# Reshaping a nanobody against UPF0250 protein KA049_00085

Our target is UPF0250 protein KA049_00085, from Betaproteobacteria: MTTPNNPPSALEELMEFPCDFNLKVMGYNQPELVSEVCAIIAANCSDFDPEGNVTTRASSSAKYVALTVMMRAESKAQLDVIYQALHNHPLVKITL

We start from this nanobody: QVQLVQSGGGLVQAGGSLRLSCAASVRGSIPDFMGWYRQAPGKQRELVADINIYGKTHYADSGKGRFTISRDNAKNTVYLQMNRLKPEDTAVYYCHAMVMGPDGEEAWGQGTQVTVSS

Co-folded model of the target and the binder:
Amino acid sequence: MTTPNNPPSALEELMEFPCDFNLKVMGYNQPELVSEVCAIIAANCSDFDPEGNVTTRASSSAKYVALTVMMRAESKAQLDVIYQALHNHPLVKITL
Amino acid sequence: QVQLVQSGGGLVQAGGSLRLSCAASVRGSIPDFMGWYRQAPGKQRELVADINIYGKTHYADSGKGRFTISRDNAKNTVYLQMNRLKPEDTAVYYCHAMVMGPDGEEAWGQGTQVTVSS
């Protein structure tokens, strides 16, 4: 019943993997935003379905698009890769 | 709900500097990103600069190299330092903030006039 003797990082300490995870991303409302975000997720998640696991909503000004991505998170390392790639994407404003 | 109060602006001669400030209320969530738009007579409102809660910045080409956006998270305030101002920078400047929630809350400041004389 005991976990391994090495405590996880702060993110892993708050989460038990694998788990269902809702990734929230907002970026500029440009044609490529959704497909490029989905490509980052698909490269790092098995069984990701962009048609069934992504919802989008334009901001009130229509200048931004928010994505909610339902994904299966397998590890902190996986999430760190995804967050870093999104952070570096020129169309992405913020990830949560 | 986010409310934005702007300060700064006014009349300045070409080559001069101005600093705009925008304070966000903290009754709810802290804005995930904030920024500045401007609207000159006869033109559409355009992005000038923005900064997210982690400090990632973006600048429109028109002010790149002359304008600097910064954020004080303790005060929930964003600043736009505008140097080497030109007459074409004359516009109403609007603070903008976004909070990512289920409905995505967007807020705009009241606007401040910046006038750059030649």

Nothing here is measured at the bench: all structures and effects on binding are computed predictions.

## H58D/P102D/G104L

Let's begin with three changes, numbering residues sequentially along each chain. The binder's His58, in CDR2, hydrogen-bonds to target Tyr28. In CDR3, the backbone of Pro102 bonds to target Arg57, while Gly104 has no lasting contact.

This mutant scores above the starting design and becomes our baseline. Asp58 keeps the bond to Tyr28 and adds a salt bridge to target Lys93. Leu104 settles against target Ser59 and Ala66, and Asp102 just grazes target Lys24. The charge pair and added packing probably help, but we cannot divide the credit.

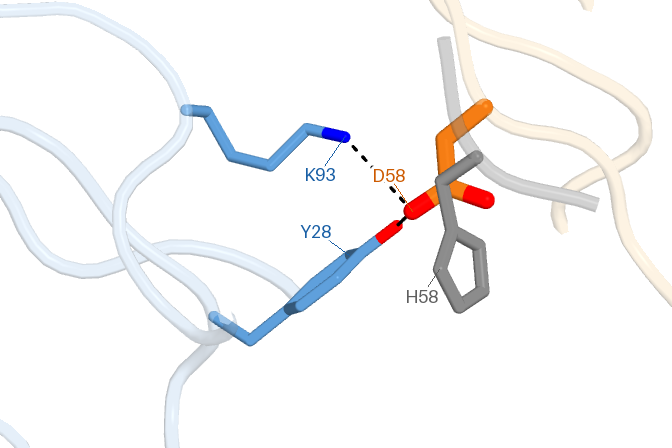
H58D beside Tyr28 and Lys93, with the old side chain gray, the new one orange and target residues blue. These views use one predicted model apiece and draw its polar contacts as dashes; the text goes by what most predictions agree on, which may be fewer bonds.

## D50Q/G101Y/E106Y

In this baseline, Asp50 pairs with target Lys93 and hydrogen-bonds to target Tyr64. The backbone of Gly101 bonds to target Lys24, and Glu106 lies against target Ser59 and Ser60, hydrogen-bonding to the latter.

The calculation strongly disfavors this mutant, and we keep the baseline. The binder can no longer be placed reliably. Losing two carboxylates could be responsible, as could crowding from two new rings.

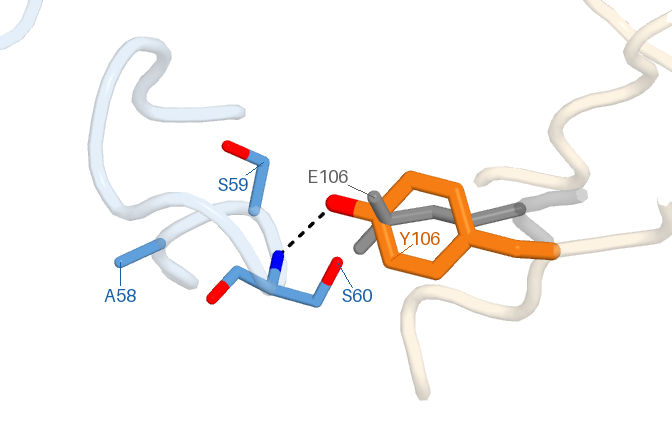
E106Y with target Ala58, Ser59 and Ser60.

## D32Y/G101N/L104I

Here Asp32, in CDR1, starts against target Leu96. Gly101 has its backbone bond to target Lys24, and Leu104 touches target Ser59 and Ala66.

The combination is computed to be unfavorable, so we drop it. Tyr32 adds contact with target Ile94, and Ile104 with target Met26 and Arg57, but Asn101 only brushes Lys24 and the backbone bond is gone. Perhaps the loop needs glycine's flexibility; touching more residues is evidently not enough.

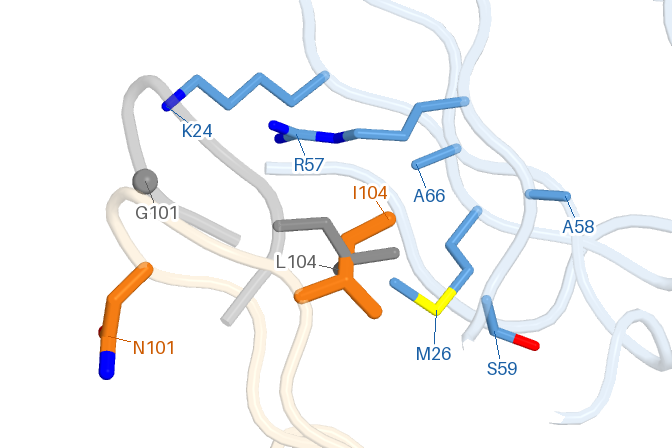
L104I and G101N among target Lys24, Met26, Arg57, Ser59 and Ala66.

## E106R

Now take Glu106 alone. It hydrogen-bonds to both the side chain and the backbone of target Ser60.

Arginine is predicted to be very damaging, leaving no trustworthy pose, so glutamate stays. A carboxylate can accept hydrogen bonds from serine hydroxyls and backbone amides. Arginine's longer, positive side chain is a donor, and presumably cannot fill that role.

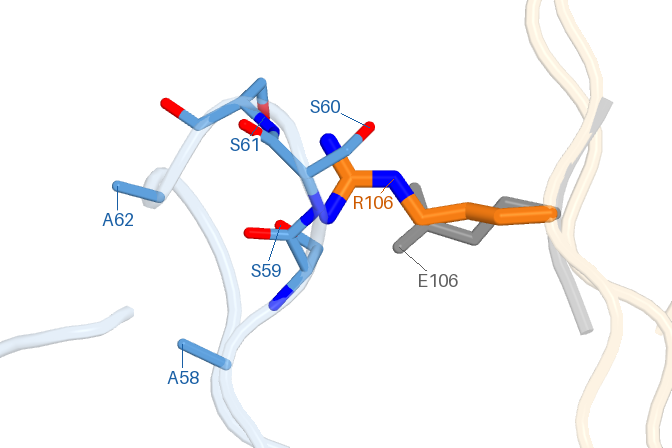
E106R laid onto the earlier design's pose, beside the target stretch from Ala58 to Ala62.

## D58L

What about Asp58, with its hydrogen bond to target Tyr28 and salt bridge to target Lys93?

The leucine mutant scores far below the baseline and is discarded. Its position on the target is uncertain, so we reason from chemistry: leucine is roughly aspartate's shape but can make neither interaction, which suggests that polarity matters here.

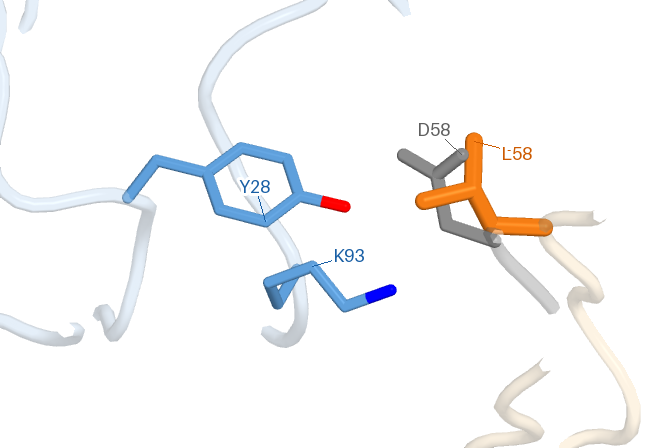
D58L with target Tyr28 and Lys93.

## Y54H

Staying in CDR2, we come to Tyr54, which rests against target Ile94.

Histidine is disfavored by the calculation, and we retain tyrosine. His54 finds no stable contact. Elsewhere, binder Lys56 loses its bond to the backbone of target Val92, and binder Met100 loses touch with Ile94. The smaller, more polar ring probably covers this hydrophobic spot less well.

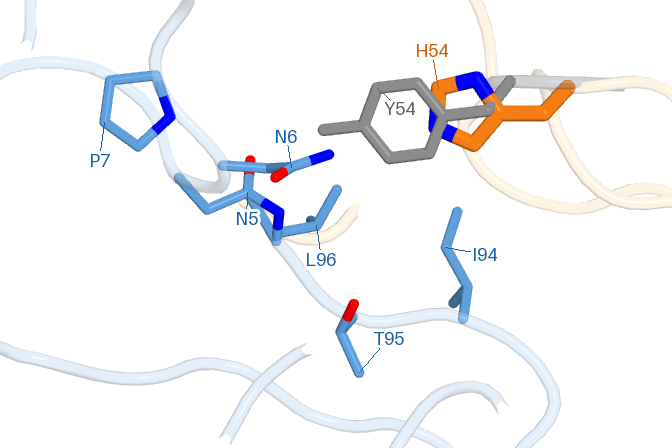
Y54H near target Asn6, Ile94 and Leu96.

## N52L

The binder's Asn52 also touches target Ile94, and it hydrogen-bonds to the backbone of target Lys93.

This change is predicted to be severely harmful, and we leave it behind. No dependable complex emerges. Leucine might suit Ile94, but its side chain cannot hydrogen-bond, so the link to the target backbone is probably what we miss.

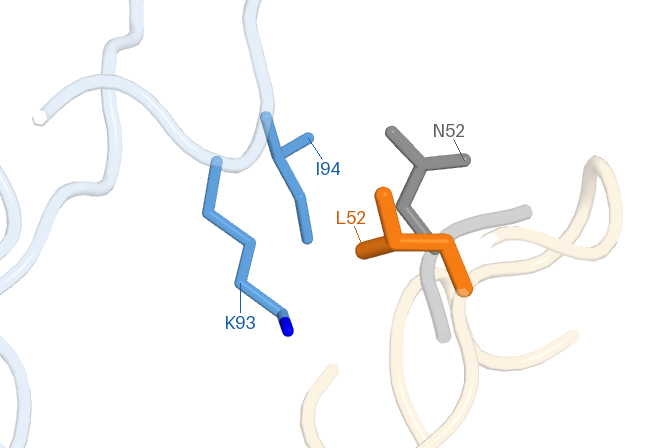
N52L beside target Lys93 and Ile94.

## Y54T/G101D/E106N

This mutant changes Tyr54, which touches target Ile94; Gly101, whose backbone bonds to target Lys24; and Glu106, which bonds to target Ser60.

It scores far below the baseline, without a convincing pose, and is set aside. Threonine and asparagine may be too short to reach the old partners, and aspartate may constrain the loop. We cannot separate those effects.

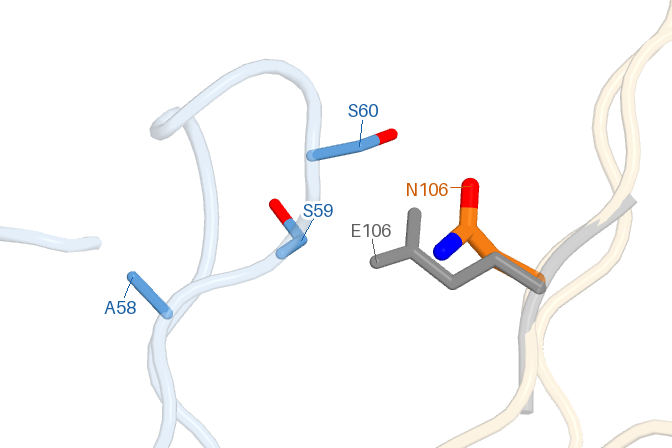
E106N superimposed on the earlier design's pose, with target Ala58, Ser59 and Ser60.

## D32E/F33Y/Y54V

Back in CDR1, Asp32 touches target Leu96, and Phe33 sits against target Met26, Tyr64 and Lys93. In CDR2, Tyr54 covers target Ile94.

Together these changes are computed to be highly unfavorable, so the baseline stands. Glu32 shifts to Ile94, while Tyr33 adds contact with Ile94 and a hydrogen bond to Tyr64. Val54, however, falls out of contact. That echoes histidine at 54 and may explain part of the loss.

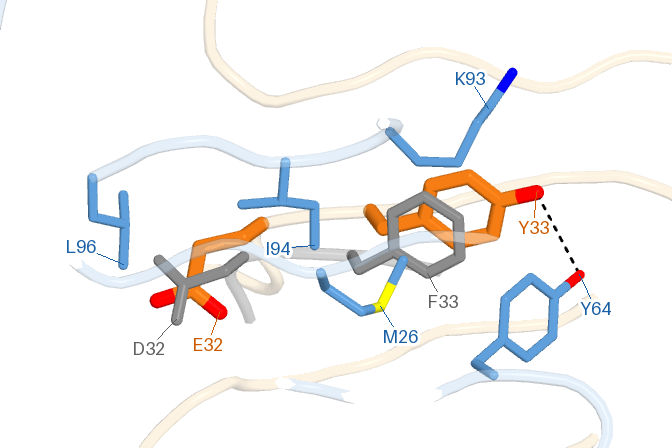
F33Y and D32E with target Met26, Tyr64, Lys93, Ile94 and Leu96.

## M100V

Met100, in CDR3, spreads across target Lys24, Val25, Met26, Ile94 and Leu96, and its backbone bonds to Lys24.

Valine is predicted to be advantageous, giving us a new baseline. It touches only Met26 and Leu96, but the interface adjusts. Binder Tyr54 reaches Leu96, and binder Tyr37 and His96 engage target Tyr64, while Tyr37 leaves target Ser61 and Asp50 loses its bond to Tyr64. A compact side chain may let the surrounding residues seat better.

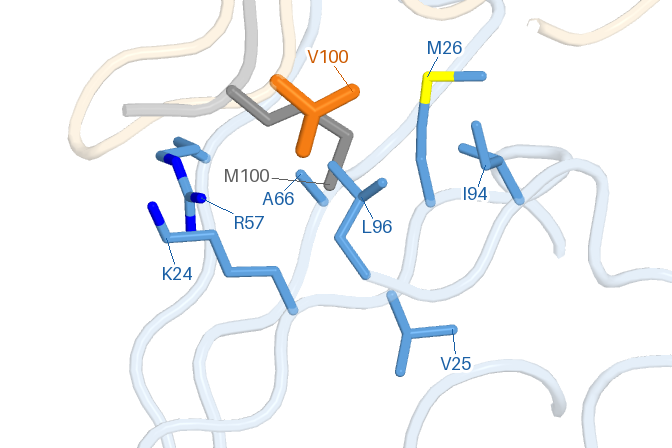
M100V among target Lys24, Val25, Met26, Ile94 and Leu96.

## V100F

Suppose we now replace Val100, which sits against target Met26 and Leu96, with phenylalanine.

The mutant scores below the baseline, so valine remains. Phe100 regains target Ile94, but binder Tyr37, His96 and Met98 lose contacts with target Tyr64. This largely reverses the previous adjustment, supporting the idea that bulk at 100 costs contacts elsewhere.

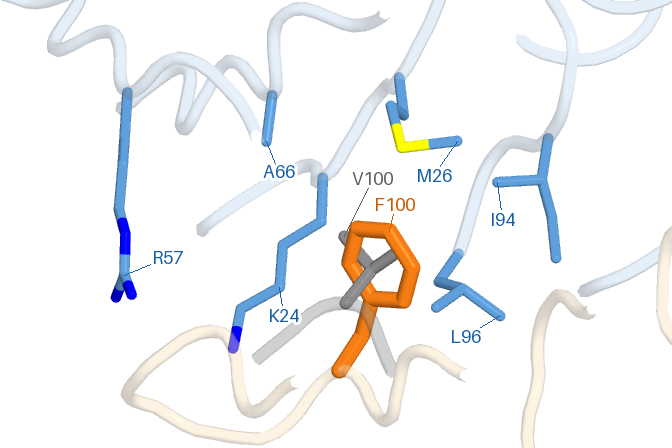
V100F with target Met26, Ile94 and Leu96.

## E105L

Glu105 lies in CDR3 and makes no persistent contact with the target.

Leucine is favored by the calculation and joins the baseline. It has no lasting target contact either, though its neighbor Leu104 now reaches target Met26. The contacts do not really explain this result; an indirect effect on loop shape is one possibility.

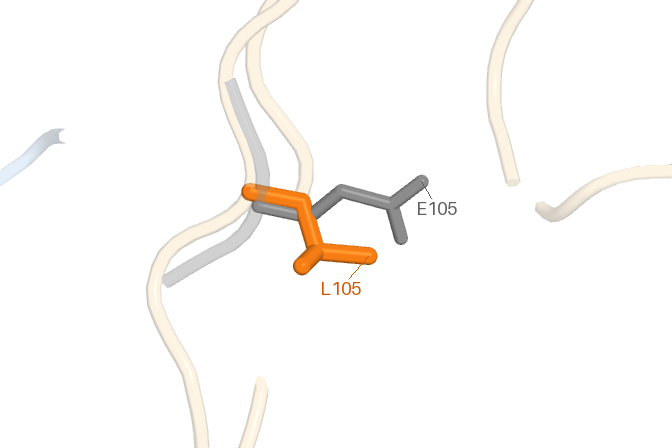
E105L, with no target residue close enough to draw.

## L104Y

By now Leu104 nestles among target Met26, Ala58, Ser59, Tyr64, Val65 and Ala66.

Tyrosine here is computed to be strongly unfavorable, and we keep leucine. The binding pose becomes unreliable. Most likely a long, rigid ring with a polar tip does not fit the space that leucine fills.

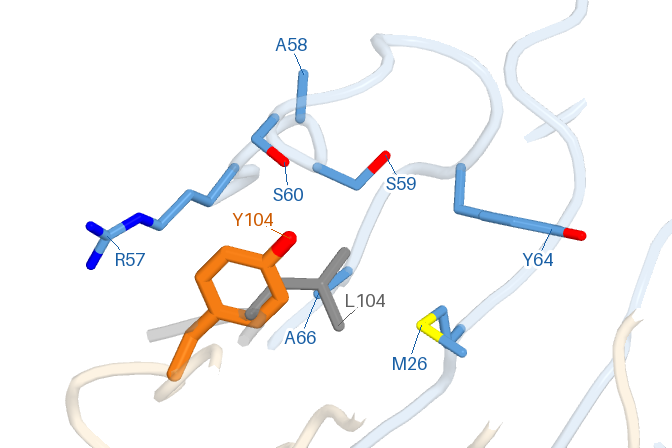
L104Y among target Met26, Ala58, Ser59, Tyr64 and Ala66.

## D50N

Asp50 forms a salt bridge with target Lys93. Asparagine keeps nearly the same shape without the charge.

That change is predicted to be very harmful and is not kept. Asn50 has no stable target contact, binder Tyr54 loses target Ile94, and binder Leu104 loses target Val65. We can infer that the charge matters, even with Asp58 available to the same lysine.

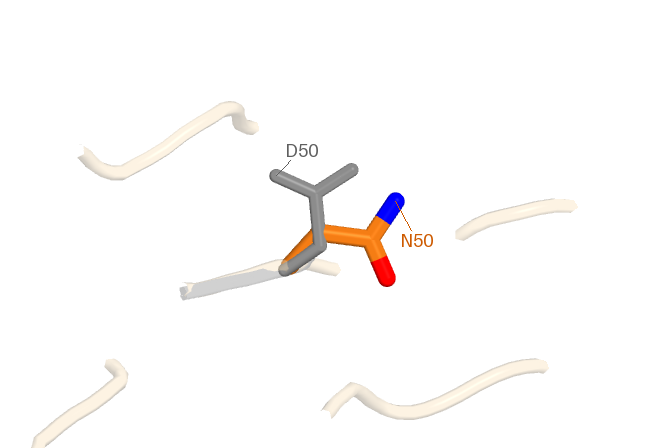
D50N with the old binder laid onto the new pose and no target residue near enough to draw.

## Y54V/M98V/L104F

All three of these residues supply packing. Tyr54 meets target Asn6, Ile94 and Leu96; Met98 meets target Met26 and Tyr64; and Leu104 fills its niche beside those same two residues.

The calculation heavily disfavors the mutant, and the baseline holds. With no credible pose, we cannot assign blame, although shrinking 54 and putting a ring at 104 both resemble earlier losses. Valine may also lack the reach of Met98.

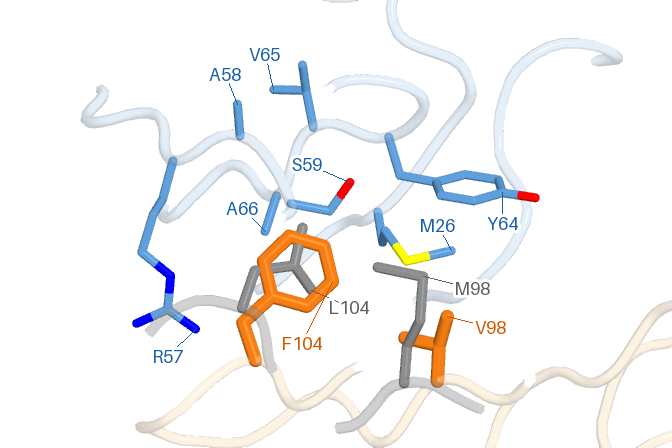
L104F and M98V with target Met26, Ser59, Tyr64, Val65 and Ala66.

## F33Y/N52K/V100W

Phe33 lies against target Met26, Tyr64 and Lys93. Asn52 bonds to that lysine's backbone, and Val100 touches target Met26 and Leu96.

This mutant scores far below the baseline and is dropped, its placement unresolved. Lys52 would bring positive charge near target Lys93, and tryptophan adds even more bulk than phenylalanine at 100. Either could hurt, and the part played by Tyr33 is unknown.

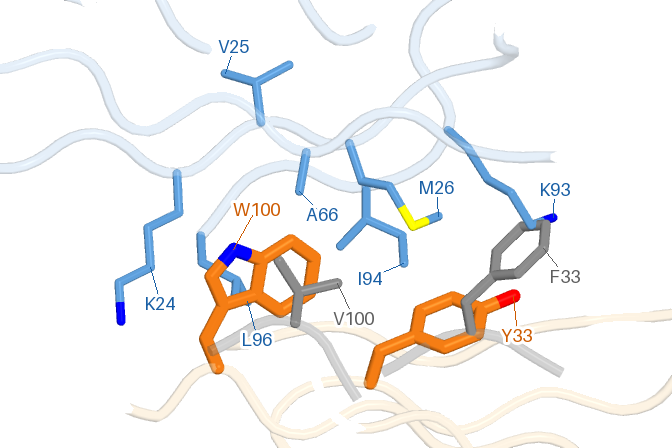
V100W and F33Y with target Lys24, Met26, Lys93, Ile94 and Leu96.

## H58D/M100V/P102D/G104L/E105L

These retained changes make our best design, which scores far above the start and has a confidently predicted interface: QVQLVQSGGGLVQAGGSLRLSCAASVRGSIPDFMGWYRQAPGKQRELVADINIYGKTDYADSGKGRFTISRDNAKNTVYLQMNRLKPEDTAVYYCHAMVVGDDLLEAWGQGTQVTVSS

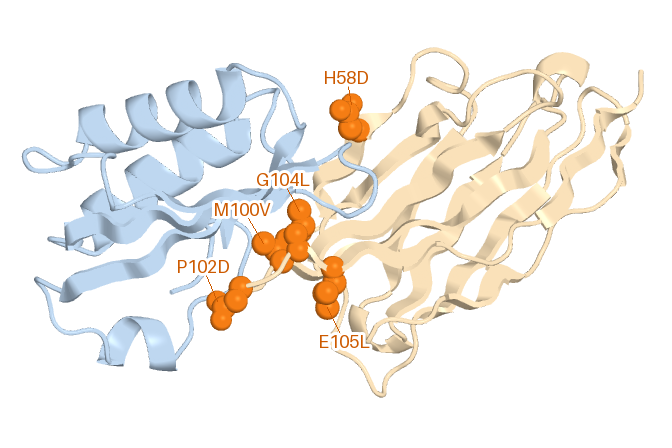
The whole final complex, with the target pale blue, the binder pale orange and side chains that differ from the start as orange spheres.

So what does this target want? The predictions favor aspartates at binder positions 50 and 58, both paired with target Lys93, and Asn52 bonded to that lysine's backbone. They also favor Glu106 as a hydrogen-bond acceptor for the target's Ser59, Ser60 and Ser61 loop.

For packing, they favor Tyr54 over target Ile94 and Leu96, compact Val100 against target Met26 and Leu96, and Leu104 beside target Ser59 and Ala66, with Leu105 apparently helping indirectly. Binder Phe33 and Met98 cover target Met26 and Tyr64, though neither is changed in isolation, and nor is Gly101.

The predictions argue against neutralizing or reversing the acids at 50, 58 and 106, removing the hydrogen bond at 52, shrinking Tyr54, or placing aromatic rings at 100 or 104.